Designing a minibinder against the ferric uptake regulation protein

The starting design is a helical minibinder of 94 residues that rests its first two helices against the ferric uptake regulation protein, a bacterial regulator of iron uptake genes.

Target sequence: MNRTQKQKVELLCQQRGVRLTPQRLTVLELIVTHQGAISAYDLLEQLKQIEPQAKPPTIYRALDFLVTQGFVHKVESINSYISCCVIGEHAHFSQLFICRTCDDVVEFHDNDITKQLTKHAEQIGFSVENHIVETHGTCKTCLSNNKKN

Starting binder sequence: SNHSKIFSEDELEFIFELFGSGEYSEQAIDYLANMLKKHGVNISKKELERLVKEVGGDPEKFIEAIERLKEKFKNDPKAVAALEYILEEYKKRQ

The two are predicted to dock like this:
């Protein structure tokens, strides 16, 4: 995790009056440095390289904090986590492209998609609190690898 | 040797404690589903939750549940090997 991202996370935690413990920071750094989405199982295996006594509650307590603070998104369809590319006010409305081959995730924020979904919800009286649109496919890198031979 | 050991001791302890207790959390089921998938056993969270409830800490019901999963995955040698490993380690501890 680069210095600017770390400083922003630390500042937000200070402003919100929440504690960014060394363990919470370590878990965030593992997610940020991981290529693509990572499951709690794989995160715990990585955390054990640093904290051999870590157990599943250890990782889930850290993940609950990171998701609540908007530093991490849960990708429900693959039961995995990614770092949030826009820390702060955009965490509630995101669109994800998910590669089923390598689990790479592209996060973006398209106001037109959000507006159209909200419009349809309003027409049926559904109250939208947040949404994440998950789209599954194959990323550019994996498409290139499949074309070899 | 390395090729005979499929699950770590921590993983086995987690499995046996989860099925051996009368209580579970959604997080424990999520973790188990991901662990089993990593070892080649792709079971839905809903099916796992039902199995944990059915077993209810009963050793004979645990054995029966694993045997049923082995039958479900009978055409998948990696899944069968993982399930057999769990069952063998469980029986050693009875």
């Amino acid at each position: 995790m680069n210095r600017t991202q770390k400083q922003k996370v630390e500042l937000l935690c200070q402003q919100r009056g929440v504690r960014l413990t060394p363990q919470r920071l370590t878990v965030l750094e593992l997610i940020v440095t991981h290529q693509g989405a990572i499951s709690a199982y794989d995160l715990l295996e990585q955390l054990k390289q640093i904290e051999p006594q870590a157990k599943p509650p250890t990782i889930y307590r850290a993940l609950d904090f990171l998701v609540t603070q908007g530093f991490v998104h849960k990708v429900e369809s693959i039961n995995s986590y990614i770092s949030c590319c826009v820390i702060g006010e955009h965490a509630h409305f995101s669109q994800l492209f998910i590669c089923r081959t390598c689990d790479d995730v592209v996060e973006f924020h398209d106001n037109d998609i959000t507006k159209q979904l909200t419009k349809h919800a309003e027409q049926i009286g559904f109250s939208v609190e947040n949404h994440i649109v998950e789209t599954h496919g194959t990323c550019k890198t994996c498409l290139s690898n499949n074309k070899k031979n | 040797s390395n090729h005979s050991k499929i699950f770590s001791e921590d993983e086995l302890e987690f499995i046996f404690e989860l099925f051996g207790s009368g209580e579970y959390s959604e997080q424990a089921i999520d973790y188990l589903a991901n662990m089993l998938k990593k070892h080649g056993v792709n079971i839905s969270k809903k099916e796992l939750e039902r199995l944990v409830k059915e077993v209810g800490g009963d050793p004979e019901k645990f054995i029966e549940a694993i045997e049923r999963l082995k039958e479900k995955f009978k055409n998948d040698p990696k899944a069968v090997a993982a399930l057999e490993y769990i069952l063998e380690e469980y029986k050693k501890r009875q």

Every structure and binding effect described here is inferred by computation, not observed in an experiment.

Binder helix 2 supplies most of the interface. Its Y31 lies among target A40, Y41, L44, P56 and Y60, with Q27, D30, N34, M35 and K38 making contacts on either side. Helix 1 adds D10 near target K48 and K55, E11 against target Y41, and F14 against target P56. Each round makes one or more swaps in the baseline, meaning the best design so far.

Round 1. The swaps are Y31->V and M35->L. Binder Y31 occupies the patch between target Y41 and Y60, and M35 leans on target Y41. The variant's predicted interface is likely worse than the baseline's. No reliable pose emerges, so its contacts are unknown. Valine may be too short to cover the surface that tyrosine spans, although the swap at 35 could also contribute. Neither swap is kept.

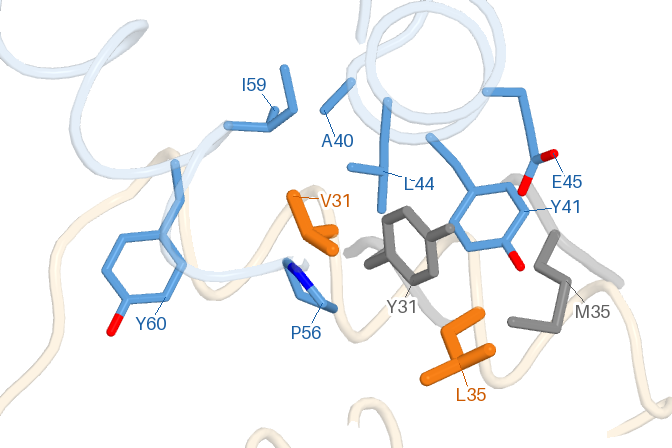
Y31->V and M35->L near target A40, Y41, L44, P56 and Y60, with old side chains in gray, new ones in orange and target residues in blue. Throughout, dashed lines are the polar contacts of just the one model drawn; the text follows the consensus of the predictions, so the two can differ.

Round 2. This round combines D10->M, E11->I, Y31->F and K38->D. Binder D10 forms salt bridges with target K48 and K55, E11 hydrogen-bonds to target Y41, Y31 fills the central patch, and K38 touches target Y41 while pairing with D42. In the model, the variant behaves as a compromised binder, and it is dropped. Its placement is uncertain. Removing polar partners and setting an acid near target D42 are plausible costs, but their effects cannot be separated.

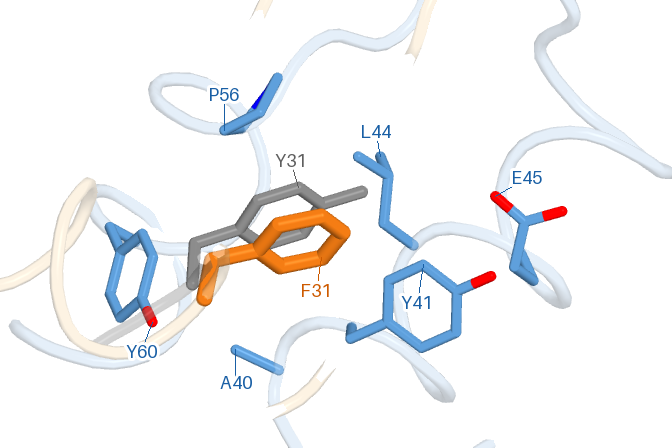
Y31->F among target A40, Y41, L44, P56 and Y60.

Round 3. The swaps are E13->D, Q27->D, M35->F and E84->A. Binder Q27 rests on target Y60 and M35 on target Y41, while E13 only grazes target K55 and E84 has no lasting contact. Predicted recognition of the target is far poorer, so the baseline stands. With no dependable pose, the cause is conjecture: aspartate at 27 may be repelled by nearby target D64, and a rigid ring at 35 may fit less easily than flexible methionine.

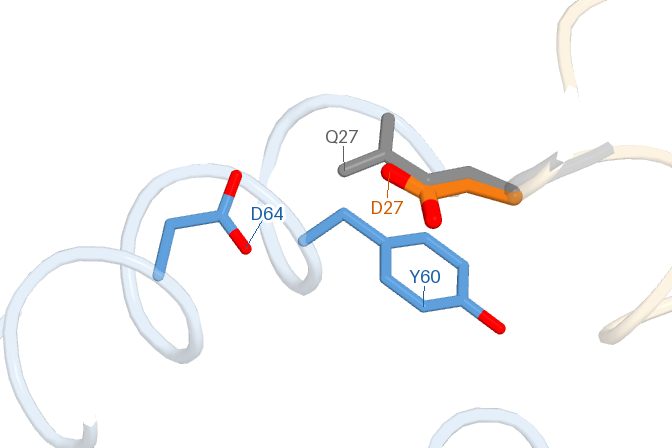
Q27->D beside target Y60 and D64.

Round 4. Here Q27->E and N34->E come with R68->K and A79->V. Binder Q27 touches target Y60, and N34 touches target S39 and hydrogen-bonds to N79. Binder R68 and A79 make no steady contact. With these swaps the binder is expected to bind less tightly, and the set is discarded. The model cannot place it with confidence. An acid at 27 again accompanies a decline, but no single swap can be blamed.

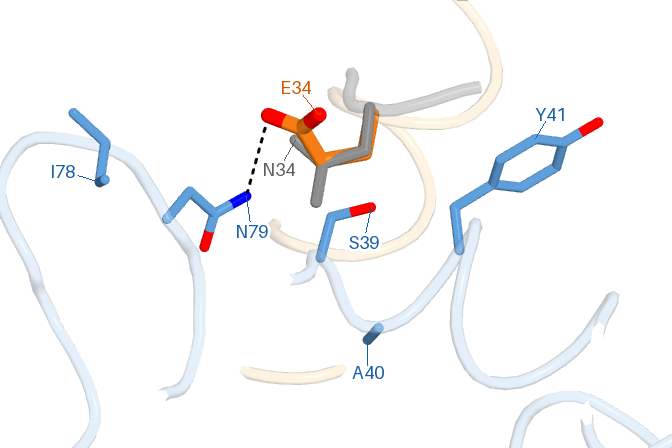
N34->E near target S39, Y41 and N79.

Round 5. M35->F is paired with K45->I. Binder M35 lies against target Y41, and K45, in helix 3, just brushes target N79. It would seem that the pair leaves predicted affinity far lower, and the baseline is unchanged. The new contacts are unresolved. Both variants with phenylalanine at 35 have fared very poorly, which suggests that it crowds target Y41, though neither isolates that swap.

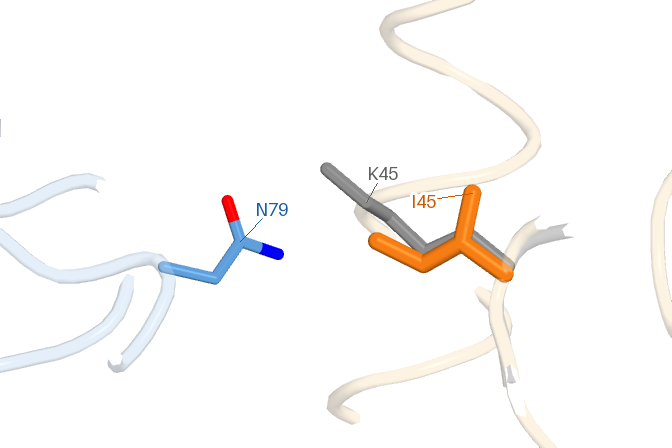
K45->I near target N79.

Round 6. The only swap is Q27->L, at the binder position resting on target Y60. According to the prediction, this variant binds worse than the baseline, and glutamine stays. No trustworthy pose is available to explain the loss. Because the swap stands alone, we can infer that simply making position 27 hydrophobic is not enough.

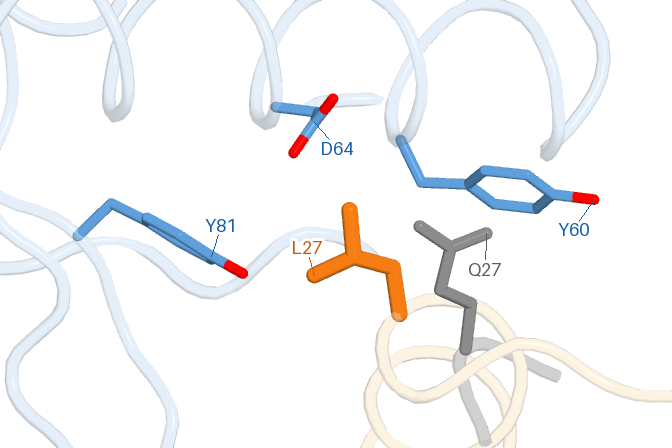
Q27->L beside target Y60, D64 and Y81.

Round 7. Helix 2 receives Y31->T, N34->T, K38->R and H39->Y. Binder Y31 covers the central patch, N34 meets target S39 and N79, K38 meets target Y41 and D42, and H39 scarcely reaches target Y41. The modelled interface is likely far worse than the baseline's, and nothing carries forward. The pose is unsettled. Threonine is short and branches close to the backbone, so introducing it twice may both remove packing and weaken the helix.

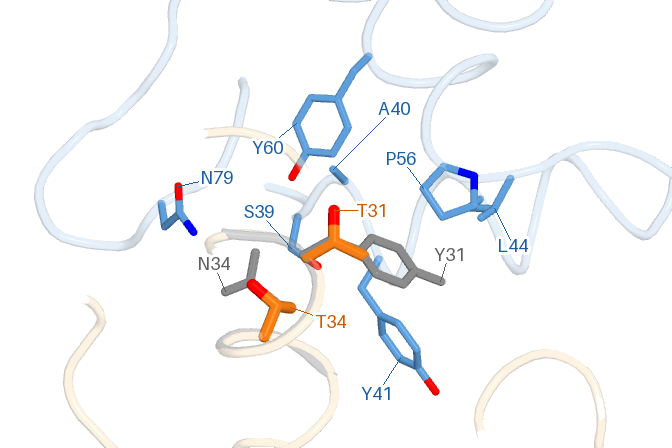
Y31->T and N34->T facing target S39, Y41, P56, Y60 and N79.

Round 8. The swap is D30->R. Binder D30 forms a salt bridge with target K74 and sits against target N79. The variant behaves computationally as a severely compromised binder, so aspartate remains. Its contacts cannot be assigned, but the likely reason is simple: reversing the charge turns attraction to target K74 into repulsion.

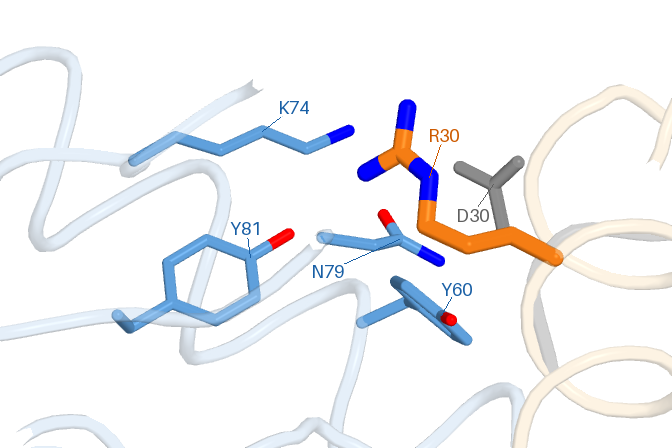
D30->R near target K74, N79 and Y81.

Round 9. Q27->Y is paired with L32->F. Binder Q27 touches only target Y60, and L32 has no persistent target contact. Predicted recognition of the target is better, and both swaps enter the baseline. Y27 keeps the contact with target Y60 and extends to L63, D64, V67 and Y81, while F32 stays off the interface. Elsewhere, binder F14 and A28 now press on target Y60 and Y31 no longer does, and D10 rests against target K55 but loses its bridge to K48. The broad tyrosine ring probably fills a largely hydrophobic patch that glutamine and leucine cannot, although F32 may help from within the binder.

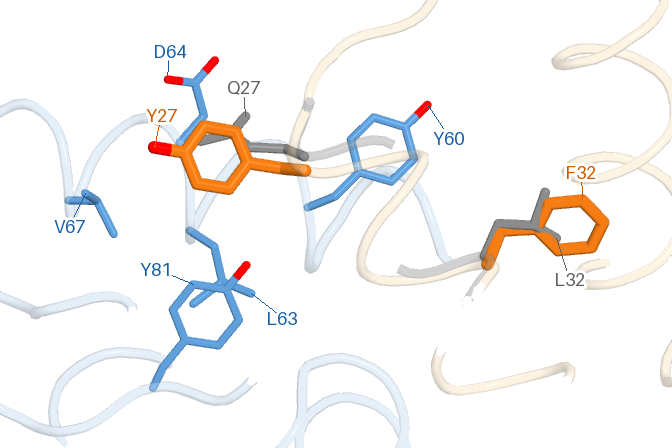
Q27->Y and L32->F, with target Y60, L63, D64, V67 and Y81.

Round 10. D10->E lengthens the acidic binder side chain that rests against target K55. With this swap the binder is expected to bind less tightly, so D10 stays. E10 forms a salt bridge with target K48 in place of the K55 contact, and binder N34 gains a hydrogen bond to the backbone of target N79. These contacts do not readily explain the loss, and they show that an added salt bridge need not improve a design.

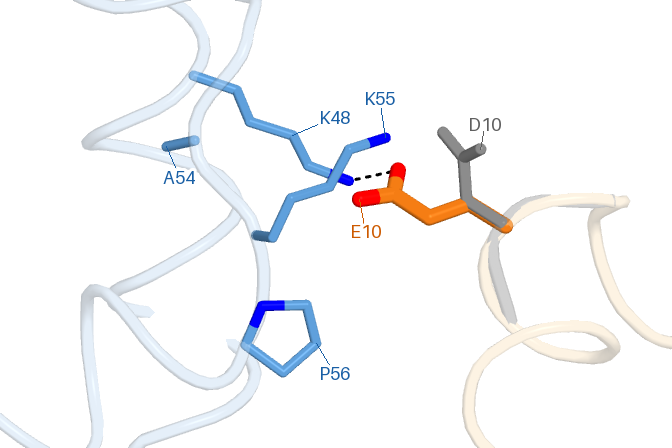
D10->E near target K48, A54, K55 and P56.

Round 11. The swap is K38->T. Binder K38 lies along target Y41 and pairs with target D42. It would seem that predicted affinity remains about where it was, and the baseline keeps lysine. T38 still touches target Y41 but gives up the salt bridge, while binder N34 gains a hydrogen bond to the backbone of target N79. Either the bridge is worth little, as is common for charges exposed to water, or the new bond offsets its loss.

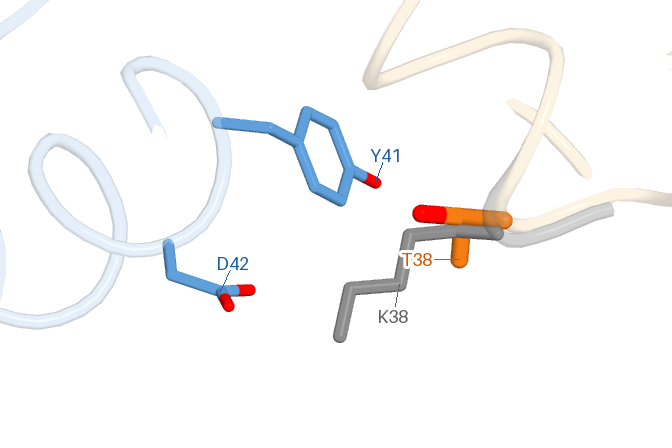
K38->T beside target Y41 and D42.

Round 12. The swaps are F14->L, Y27->F, Y31->I and K38->H. Binder F14 touches target P56 and Y60, Y27 covers the patch around target L63, Y31 meets target A40, Y41, L44 and P56, and K38 meets target Y41 and D42. According to the prediction, the variant binds far worse than the baseline, and it is set aside. No convincing pose is found. Since position 38 tolerates threonine, suspicion falls more on the lost rings at 14 and 31 or the lost hydroxyl at 27.

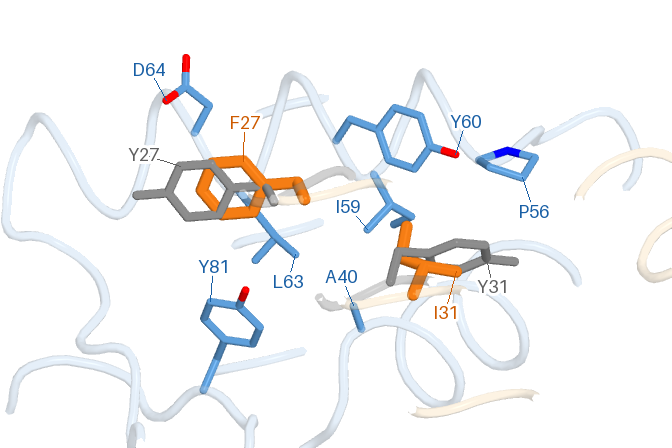
Y27->F and Y31->I near target A40, P56, Y60, L63, D64 and Y81.

Round 13. This round combines Y27->F, A28->P, N34->E and K45->P. Binder Y27 spans target Y60, L63, D64, V67 and Y81, A28 touches target Y60, N34 meets target S39 and N79, and K45 now pairs with target E76 while lying near K74. The computed interface is likely worse than that of the baseline, which stands. F27 shifts to target P56, P57 and Y60, P28 still touches Y60, E34 lies on target S39 and Y41, and P45 makes no steady contact. Binder F14 loses target Y60, and D30 loses a hydrogen bond to target Y81. The missing hydroxyl, or a proline distorting helix 2, may have displaced the ring from its patch.

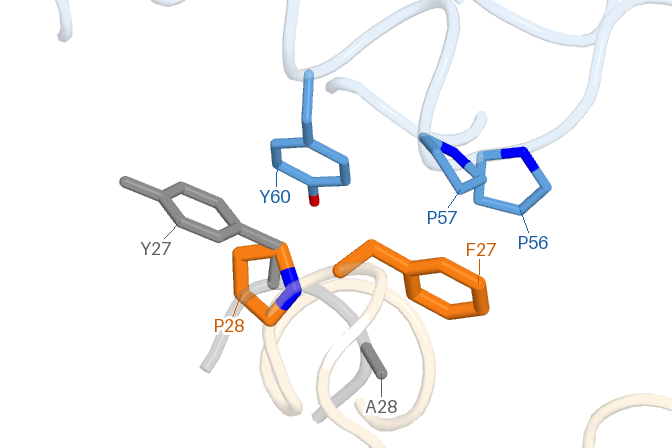
Y27->F and A28->P beside target P56, P57 and Y60.

Round 14. N34->E is made alone. Binder N34 sits against target S39 and hydrogen-bonds to target N79. In the model, the variant behaves as a greatly improved binder, and it becomes the baseline. E34 makes the same contacts, so they do not explain the size of the gain. A longer, charged side chain may accept the hydrogen bond more favorably. The same swap appears in rounds 4 and 13, a reminder that a losing combination can conceal a useful change.

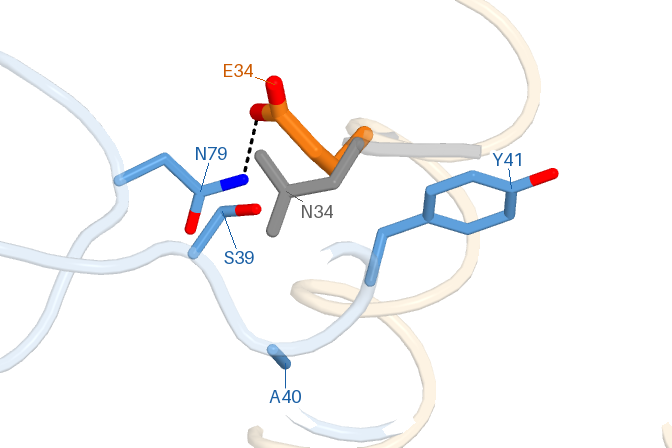
N34->E beside target S39, A40, Y41 and N79.

Round 15. The swaps are I6->F, V41->I, K45->P and K72->R. Binder K45 pairs with target E76 but lies close to the like charge of target K74. Binder I6 and V41, in loops, and K72, in helix 4, have no regular target contact. Predicted recognition is better, and all four swaps are kept. P45 only skims target N79, and the others remain off the interface. Relief of repulsion or a steadier binder fold could be responsible, but no swap can take the credit alone.

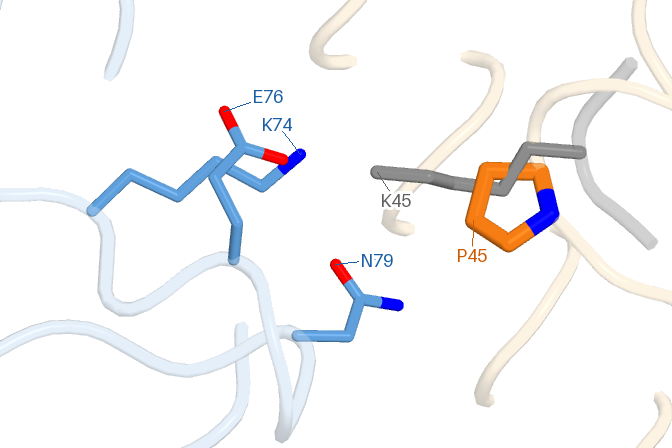
K45->P near target K74, E76 and N79.

The best design overall is the product of round 15, which is predicted to bind far better than the start. It carries I6->F, Q27->Y, L32->F, N34->E, V41->I, K45->P and K72->R.

Final binder sequence: SNHSKFFSEDELEFIFELFGSGEYSEYAIDYFAEMLKKHGINISPKELERLVKEVGGDPEKFIEAIERLKERFKNDPKAVAALEYILEEYKKRQ

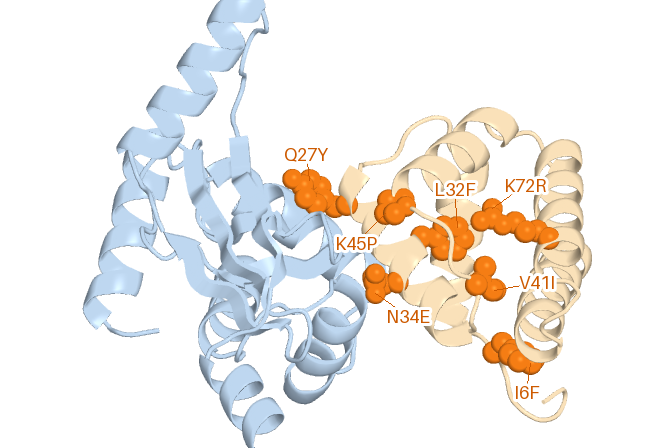
The final complex, with the target in pale blue, the binder in pale orange and side chains that differ from the start as orange spheres.

The predictions favor a binder that lays aromatic rings across this target's hydrophobic surface: tyrosine at 27 against target Y60, L63, V67 and Y81, tyrosine at 31 against target A40, Y41, L44 and P56, and phenylalanine at 14 against target P56 and Y60. Around those rings, single swaps support glutamate at 34 by target S39 and N79, aspartate at 30 opposite target K74, and aspartate over glutamate at 10. Binder E11, M35 and K38 surround target Y41, though the charge at 38 appears dispensable.

The predictions disfavor arginine at 30 and leucine at 27. On the weaker evidence of combined swaps, they also disfavor acids or phenylalanine at 27, proline at 28, smaller side chains at 14 and 31, and phenylalanine at 35.